# Minibinder substitutions against a Chloroflexota nucleotidyl transferase domain

The target was a polymerase nucleotidyl transferase domain-containing protein from unclassified Chloroflexota, and the sequence used may be just one domain of it.

Target sequence: MSQIMLSIILDELRAKVSDLFGEQLESVILYGSHARGDARTDSDIDILIILLYDFDYFQMVNKVSYLTSEISLKYGVVISSAFITKEEFDQLRTPFLINIKQEGILV

The site took in a helical face, neighbouring strands and several loops, one of them rich in aspartate. The binder was a 79-residue minibinder with three helices.

Starting design: QMSSAFEILEALKEEMKFLSLKEKKKFVKELKDILNELLKELIKKFGPVDEGSWEVLKELTKMETIVNILELEVKKEEQ

In silico complex, binder last:
């Protein structure tokens, strides 16, 4: 996948996520192989969505996975999403979050 | 060893390859029900902030996306 195509996909994702969450959206971070620059053709596009307020994780997964599946089908990719509050992102030091803080790219 | 979401999607399409449209719809619905129950159980047991749950939540959310892609493809087949 070209960097131009990745940029187009990420722009559409950012716009739709922003419409969905409005002022609750703090940021969207690209992580994983696409952020590191070692992605294969079939690599997932890994996204962390950072929200300002507490949320019901189950409802959030269902809502966002539908949105990401539409984009995924449109472009022939797979977008994988995770969610966290800004407070948790800033305070937690799990291996998962440490890697994202080191390699993540603001979308 | 670890399969990409794309490889998982293609494997599921291969499993569905010879199913009728009715059977494909049932297969996708059953997958969605299983994933939703697993996600509910994970959130109930660990909560979203537990270190171990982040990796599993990510994988379940990936599976939710994959199954939704399959559902959209099956709906297109109905047309």
């Amino acid at each position: 996948m070209s960097q131009i195509m990745l940029s187009i996909i990420l722009d559409e994702l950012r716009a739709k996520v922003s419409d969905l969450f409005g002022e609750q959206l703090e940021s969207v971070i690209l992580y994983g192989s696409h952020a590191r620059g070692d992605a294969r053709t079939d690599s997932d596009i890994d996204i962390l969505i950072i929200l300002l307020y507490d949320f019901d994780y189950f409802q959030m997964v269902n809502k966002v996975s539908y949105l990401t599946s539409e984009i995924s089908l449109k472009y022939g990719v797979v977008i994988s999403s995770a969610f966290i509050t800004k407070e948790e992102f800033d305070q937690l030091r799990t291996p998962f979050l440490i890697n994202i803080k080191q390699e993540g790219i603001l979308v | 060893q670890m399969s990409s979401a794309f490889e998982i999607l293609e494997a599921l399409k291969e499993e569905m390859k010879f199913l009728s449209l009715k059977e494909k719809k049932k297969f996708v619905k059953e997958l969605k029900d299983i994933l939703n129950e697993l996600l509910k159980e994970l959130i109930k047991k660990f909560g979203p902030v537990d270190e171990g749950s982040w990796e599993v939540l990510k994988e379940l959310t990936k599976m939710e996306t994959i199954v939704n892609i399959l559902e959209l493809e099956v709906k297109k087949e109905e047309q």

Every structure and effect described here was computed, and none was confirmed by experiment. Each candidate was built on the best design so far, called the baseline, and compared with it.

## Helix 2 and the target's aromatic patch

The first candidate carried Lys40Leu in binder helix 2, where the lysine had rested against target Phe58. Its predicted affinity for the target was maintained. Leucine lay against the same ring, which suggested that the lysine's hydrocarbon stem had supplied the contact and that its charge mattered little. The starting design remained the baseline.

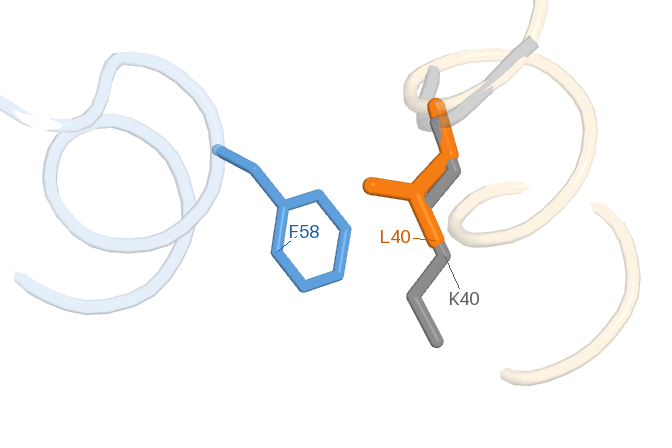
Lys40Leu beside target Phe58, with the old side chain in gray, the new one in orange and target residues in blue. In every panel, a dashed line is a polar contact in that particular model; a bond that most other predictions lack is treated as absent in the text.

Ala5Val, Phe6His and Ile43Tyr were tested together. In binder helix 1, Ala5 had touched target Val78 and Phe6 target Asp42, while Ile43 in helix 2 had met target Tyr57 and Phe58. Modelled binding worsened, and the set was dropped. The binder could not be placed reliably, leaving no contacts to interpret. Extra bulk at position 5 or 43 was one possible cause.

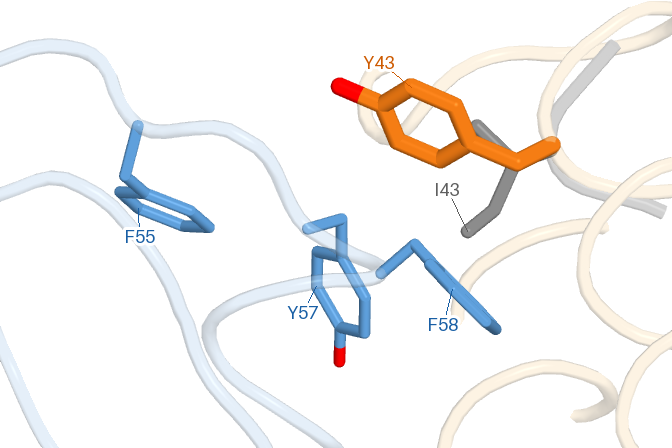
Ile43Tyr with target Phe55, Tyr57 and Phe58.

## The target's helical face

Glu64Ile changed a residue in binder helix 3 that had only grazed target Val61, Asn62 and Ser65. The predicted effect was stronger binding, and this candidate became the baseline. Isoleucine made equally marginal contact, and some interactions elsewhere disappeared, including the hydrogen bond from binder Thr65 to target Thr68. The contacts therefore did not explain the gain. Removing a charge beside uncharged surface may have lowered the cost of excluding water.

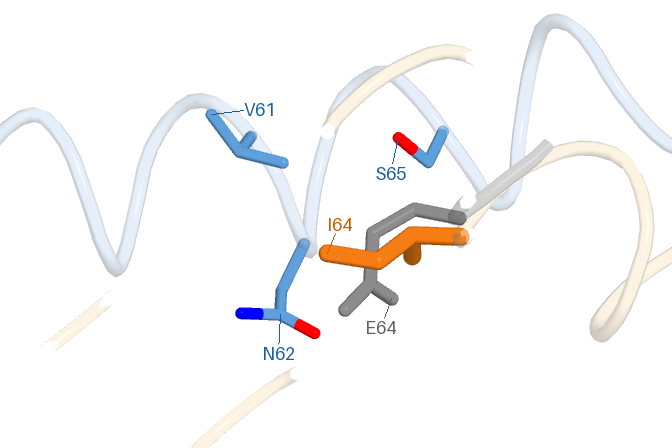
Glu64Ile with target Val61, Asn62 and Ser65.

The next candidate combined Leu39Tyr, Ile64Gln and Lys76Tyr. Binder Leu39, in helix 2, had sat against target Phe58 and Val61. In helix 3, Ile64 had skimmed target Val61, Asn62 and Ser65, and Lys76 had leaned on target Leu73. With these in the sequence, expected affinity was much lower, and none was kept. No dependable binding arrangement emerged. Crowding at position 39 and renewed polarity at 64 were both plausible, but could not be separated.

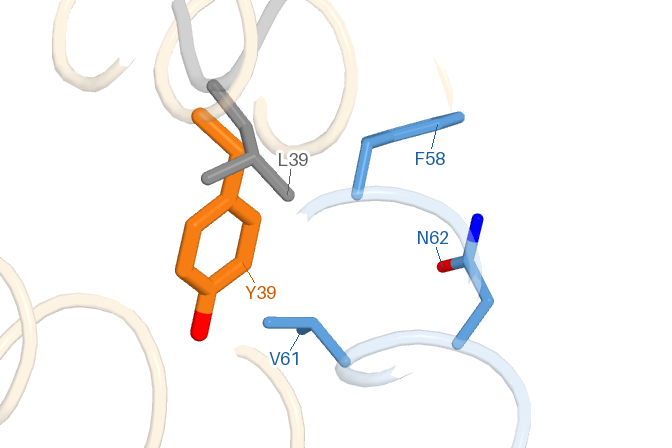
Leu39Tyr with target Phe58, Val61 and Asn62.

Leu39Tyr was also tried with Glu51Asp and Asn68Leu, both in helix 3. Binder Leu39 had contacted target Phe58 and Val61, Glu51 had reached target Thr94 and Pro95, and Asn68 had brushed target Ser65, Tyr66 and Ser69. Predicted affinity decreased, so the baseline stood.

Binder Tyr39 added target Tyr57 to its contacts and Leu68 settled on target Ser65 and Tyr66, but the shorter Asp51 no longer reached target Pro95. Binder Ile43, Leu57 and Thr61 also lost packing against target Phe58, Tyr57 and Val61, respectively. The larger ring may have pushed its neighbours off this hydrophobic patch.

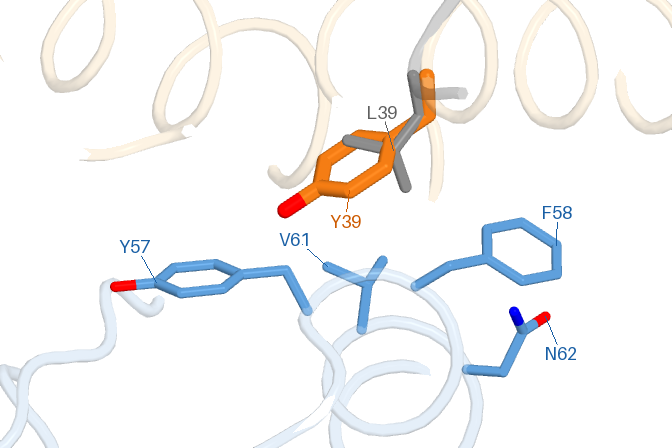
Leu39Tyr with target Tyr57, Phe58, Val61 and Asn62.

## Helices 1 and 2 against the target

Ala5Gly removed a methyl group from binder helix 1. The alanine had touched target Val78 and made a backbone hydrogen bond to target Asp44. Computed binding improved, and the substitution was carried forward. Glycine kept the hydrogen bond and gave up the Val78 contact, which binder Lys62 took over. Binder Pro48 regained target Tyr57, and binder Thr65 again bonded to target Thr68. Losing the methyl group may have let the whole binder seat more comfortably.

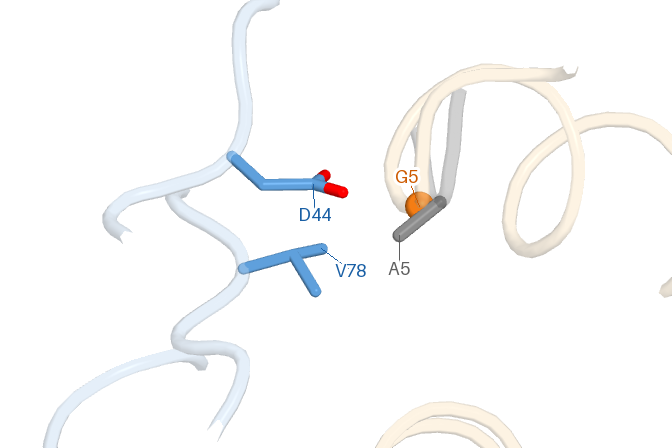
Ala5Gly with target Asp44 and Val78.

Ile43Leu shifted the branch point of the helix 2 side chain that lay against target Tyr57 and Phe58. Binding was predicted to be neither stronger nor weaker, and isoleucine stayed. Leucine met both rings too, so the patch apparently accepted either shape at this size.

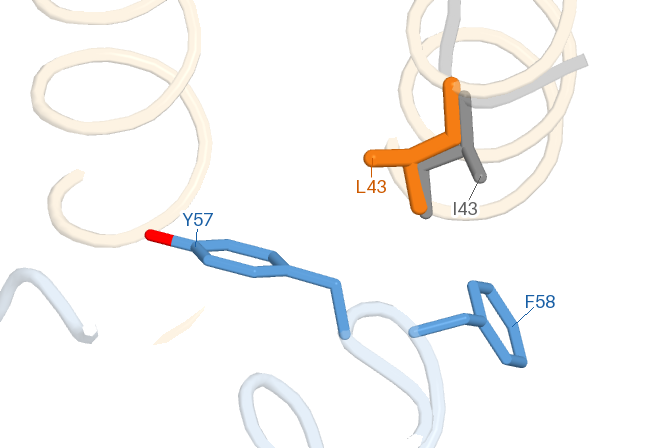
Ile43Leu with target Tyr57 and Phe58.

## Helix 3 and its preceding loop

Trp54Arg and Asn68Tyr altered widely separated points on binder helix 3. Trp54 had covered target Ala82, Phe83, Ile84 and Phe96. Asn68 had hydrogen-bonded to target Ser65 and touched target Tyr66. Once both were in place, predicted affinity was higher, making this the new baseline.

Binder Arg54 kept the packing on target Ile84 and Phe96 and hydrogen-bonded to the backbone of target Phe83. Binder Tyr68 lay over target Ser65 and Tyr66 and bonded to target Asn62. Each new side chain offered a packing surface with a polar tip, which probably suited these mixed surfaces, though neither was tested alone.

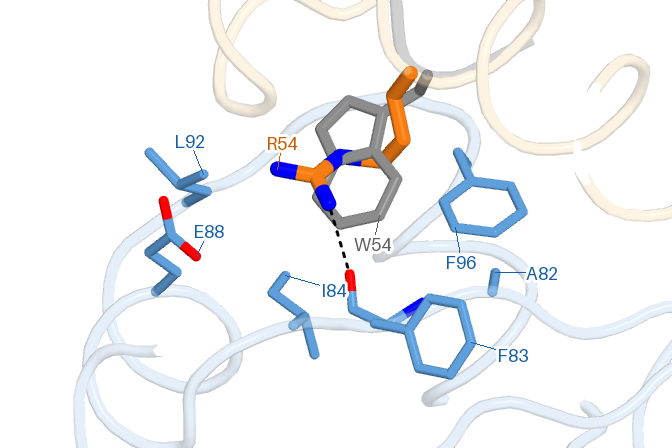
Trp54Arg with target Ala82, Phe83, Ile84, Glu88, Leu92 and Phe96.

Thr61Val and Ile69Thr came next, also in helix 3. Binder Thr61 had touched target Val61, Ser81 and Phe83 and made a backbone hydrogen bond to target Ser65. Binder Ile69 had spanned target Ser69, Ser72 and Leu73. Modelled affinity decreased, and the pair was discarded. The valine lost target Phe83 and the hydrogen bond, while the new threonine lost target Ser69. Binder Arg54 also let go of target Phe83 and Ile84. Thinner packing along the helix was a reasonable explanation, whichever substitution caused it.

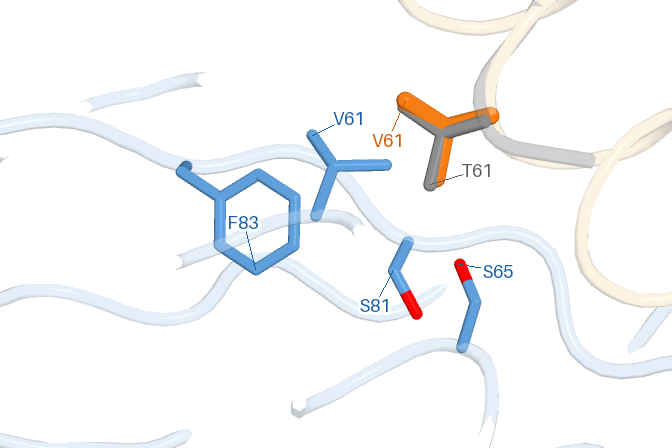
Thr61Val with target Val61, Ser65, Ser81 and Phe83.

Val49Arg lay in the binder loop before helix 3, where valine had touched target Glu88. Predicted binding held, and the baseline was unchanged. Arginine formed salt bridges with target Asp54 and Glu88 and rested on target Phe55. Meanwhile, binder Glu51 lost its hydrogen bond to target Thr94, and binder Arg54 lost target Phe83 and Ile84. These losses may have cancelled the gains, and salt bridges exposed to water often add little.

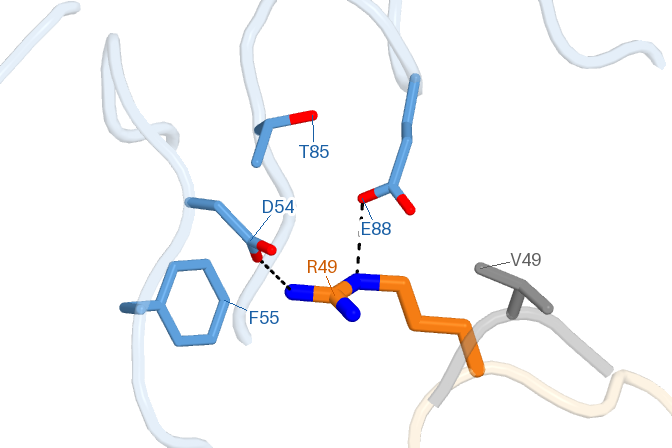
Val49Arg with target Asp54, Phe55, Thr85 and Glu88.

## The target's acidic loop and hydrophobic patches

Gly5Phe in helix 1 was paired with Leu39Lys in helix 2. Binder Gly5 had made a backbone hydrogen bond to target Asp44, and Leu39 had lain against target Phe58 and Val61. The expected effect was far weaker binding, and both were rejected. The complex could not be modelled with any certainty. Either change offered a possible explanation: one put a large ring where glycine had been favored over alanine, and the other brought a charge to a hydrophobic patch.

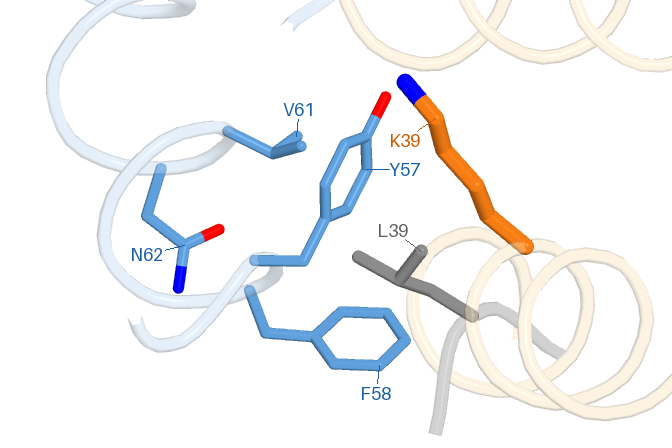
Leu39Lys with target Tyr57, Phe58, Val61 and Asn62.

Pro48Glu and Ile69Gln replaced nonpolar residues with polar ones. Pro48, in the binder loop, had rested on target Tyr57, and Ile69, in helix 3, on target Ser69, Ser72 and Leu73. With the pair present, expected affinity was much lower, and the baseline was retained.

Binder Glu48 found no consistent partner, and Gln69 kept only target Ser72 and Leu73. Binder Thr61 and Ile64 both lost interactions with target Ser65. Removing proline may have loosened the loop as well as uncovering the tyrosine, although its share of the loss was unknown.

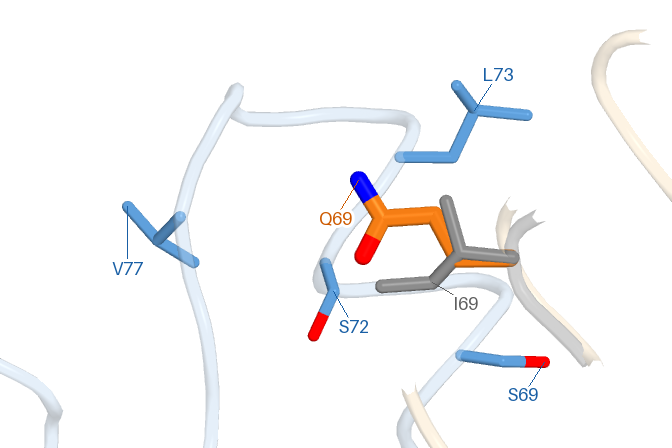
Ile69Gln with target Ser69, Ser72, Leu73 and Val77.

Another candidate joined Phe6Lys in helix 1 with Ile66Thr and Ile69Val in helix 3. Binder Phe6 had touched target Asp42, Ile66 had just reached target Val78, and Ile69 had covered target Ser69, Ser72 and Leu73. Predicted affinity decreased, and the set was not adopted.

Binder Lys6 stayed on target Asp42 and hydrogen-bonded to the backbone of target Gly76, while Thr66 met target Val78. The smaller Val69 lost target Ser72, and the grip of binder Arg54 and Thr61 thinned. Every replacement of binder Ile69 had now covered less of the target, hinting that its size and shape mattered, though none had been tested alone.

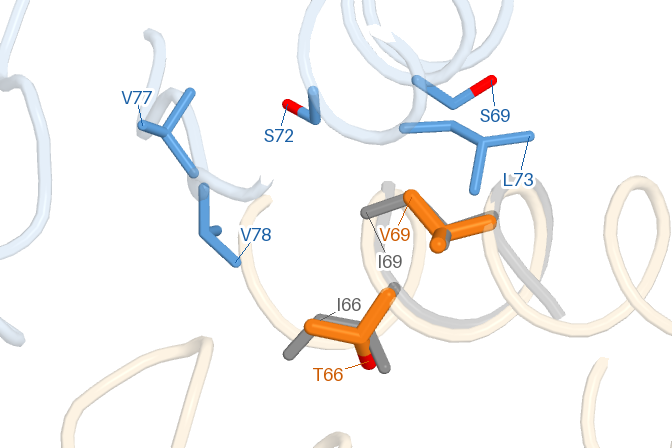
Ile69Val and Ile66Thr with target Ser69, Ser72, Leu73, Val77 and Val78.

## The target's serines and their surroundings

Phe6Gln, Val49Arg and Thr65Glu were introduced together. Binder Phe6 had contacted target Asp42, and Val49 target Glu88. Binder Thr65, in helix 3, had hydrogen-bonded to target Ser65 and touched target Ser69. Computed binding improved, and all three entered the baseline.

Binder Glu65 hydrogen-bonded to target Ser65, Thr68, Ser72 and the backbone of Ser69, and reached target Ile79. Binder Gln6 bonded to the backbone of target Gly76, and Arg49 formed a salt bridge with target Glu88 and touched target Leu92. A carboxylate is well suited to a cluster of hydroxyl donors, and Val49Arg alone had been neutral. Glu65 was thus a plausible contributor, but its effect was not isolated.

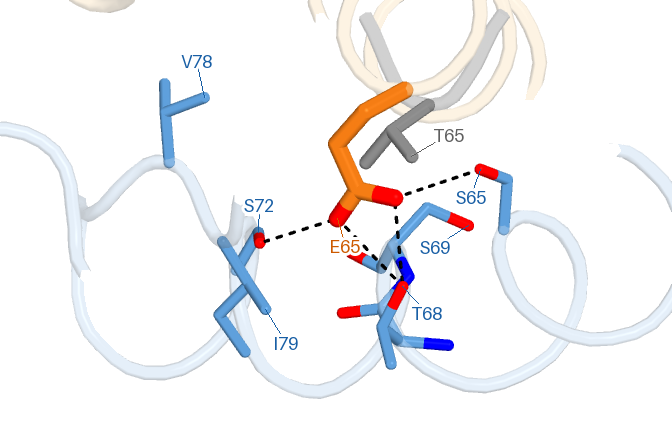
Thr65Glu with target Ser65, Thr68, Ser69, Ser72, Val78 and Ile79.

Tyr68Leu and Leu72Asn changed successive turns of binder helix 3. Tyr68 had bonded to target Asn62 and covered target Ser65 and Tyr66, and Leu72 had lain against target Ser69, Glu70 and Leu73. The predicted effect was much weaker binding, so neither was kept. The binder moved to a different position, in which neither new residue held a stable contact. Giving up the ring, its hydroxyl and the neighbouring leucine at once probably released this end of the helix.

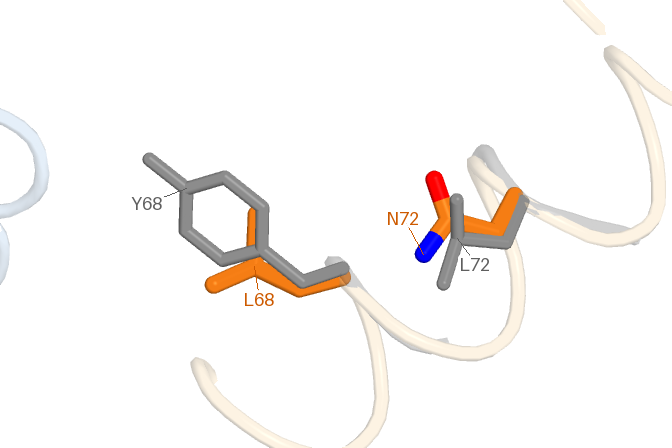
Tyr68Leu and Leu72Asn, with the baseline binder overlaid on the candidate's model and no target residue drawn.

Glu7Gln neutralized a residue in binder helix 1 whose negative charge had sat close to target Asp42. With glutamine there, predicted affinity was unchanged, and the baseline kept glutamate. Gln7 hydrogen-bonded to target Asp42, but binder Glu51 lost its hold on target Thr94. The repulsion may have been mild, or its relief offset by that loss.

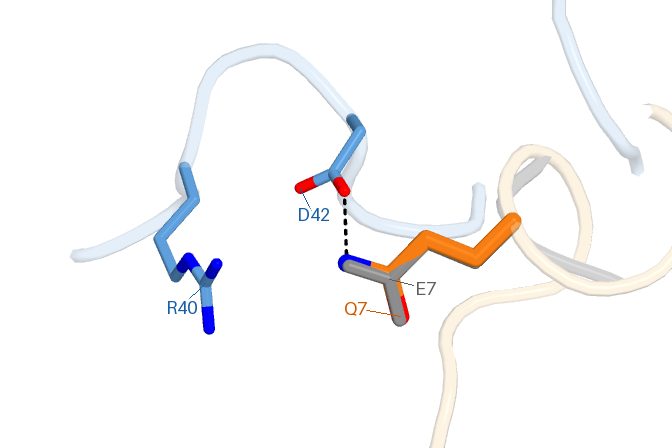
Glu7Gln with target Arg40 and Asp42.

Arg54Trp and Glu65Tyr put aromatic rings into binder helix 3. Arg54 had touched target Phe96, and Glu65 had hydrogen-bonded to target Ser65, Thr68, Ser69 and Ser72. Modelled affinity decreased sharply, and the pair was set aside.

Binder Trp54 met target Ile84 and Phe96. Binder Tyr65 turned toward target Val61, Val64, Ser80 and Ser81, making backbone hydrogen bonds but abandoning the glutamate's bonds to the hydroxyl cluster. Binder Asn36 and Tyr68 each lost an interaction with target Asn62. Since tryptophan had been accommodated in earlier baselines, position 65 seemed the likelier cause.

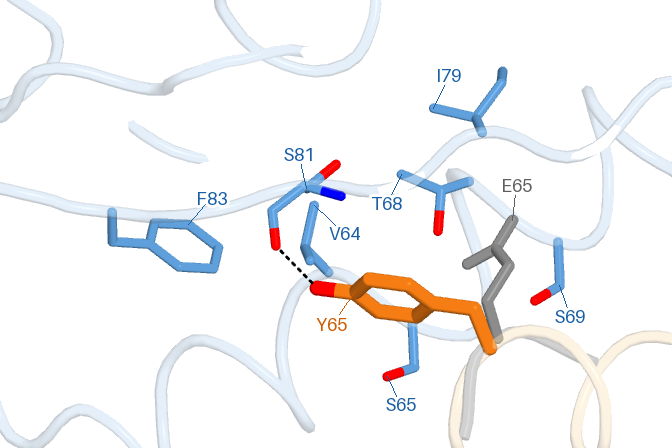
Glu65Tyr with target Val64, Ser65, Thr68, Ser69, Ile79, Ser81 and Phe83.

## Around target Val61 and Asp42

Ile43Ala in helix 2 was combined with Ile64Leu in helix 3. Binder Ile43 had sat against target Tyr57 and Phe58, and Ile64 against target Val61. Predicted binding worsened, and both isoleucines stayed. Alanine scarcely reached the rings, leucine shifted to target Asn62, and binder Glu65 lost its bond to target Ser65. Reduced hydrophobic cover was a likely reason, consistent with the earlier tolerance of the similarly sized leucine at position 43.

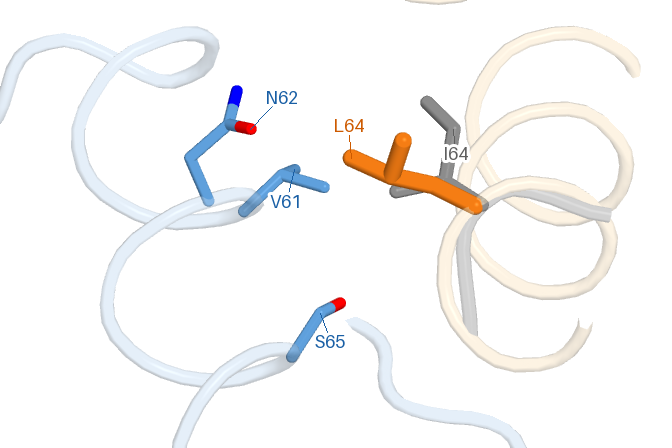
Ile64Leu with target Val61, Asn62 and Ser65.

Gln6Met changed the helix 1 residue that had touched target Asp42 and hydrogen-bonded to the backbone of target Gly76. Binding was expected to be about as strong as before, so glutamine remained. Methionine exchanged the hydrogen bond for packing along target Gly76, Val77 and Val78, while binder Glu51 lost target Thr94. Polar and nonpolar contacts appeared roughly interchangeable at this position.

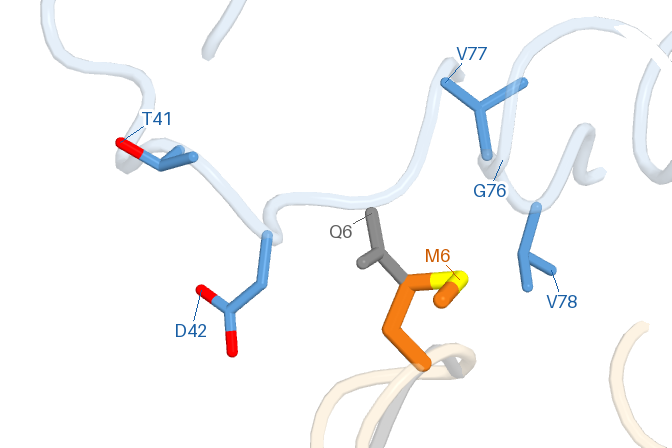
Gln6Met with target Thr41, Asp42, Gly76, Val77 and Val78.

## The whole interface

The best design carried Ala5Gly, Phe6Gln, Val49Arg, Trp54Arg, Glu64Ile, Thr65Glu and Asn68Tyr. It was predicted to bind far better than the starting design, with a confidently modelled interface.

Final design: QMSSGQEILEALKEEMKFLSLKEKKKFVKELKDILNELLKELIKKFGPRDEGSREVLKELTKMIEIVYILELEVKKEEQ

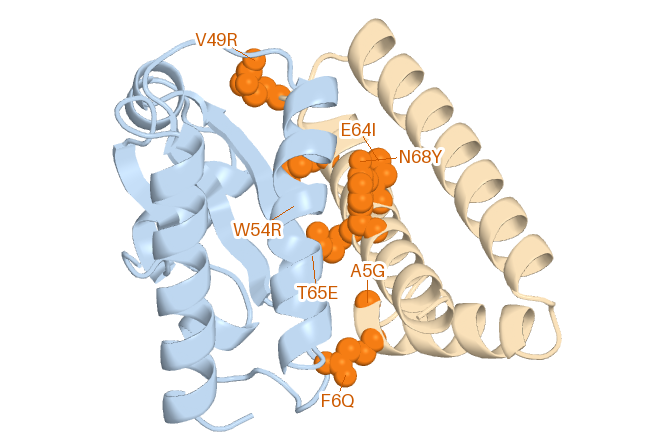
The final complex, with the target in pale blue, the binder in pale orange and side chains that differ from the start as orange spheres.

The predictions favored medium-sized aliphatic side chains at binder positions 39, 43 and 64, covering target Tyr57, Phe58 and Val61, with binder Pro48 alongside. Along helix 3, they favored a glutamate at 65 facing the target's hydroxyl cluster, a tyrosine at 68 reaching target Asn62, and isoleucine and leucine at 69 and 72 against target Leu73. Near the target's acidic loop, glycine was preferred at binder position 5. Only Ala5Gly and Glu64Ile were predicted to help individually, so the other preferences were less certain.

Binder Lys58 and Lys62 paired with target Asp46 and Asp44, but were never varied. Binder Arg54 lay on target Phe96 and Arg49 paired with target Glu88, without evidence that either helped alone. Binder positions 6, 7 and 40 each tolerated another chemistry.

The predictions counted against candidates with bulk at binder position 5, a ring or charge at 39, tyrosine or alanine at 43, glutamate at 48, a ring at 65, or smaller or more polar residues at 69 and 72. All of these were tested in combinations, so they were cautions rather than rules.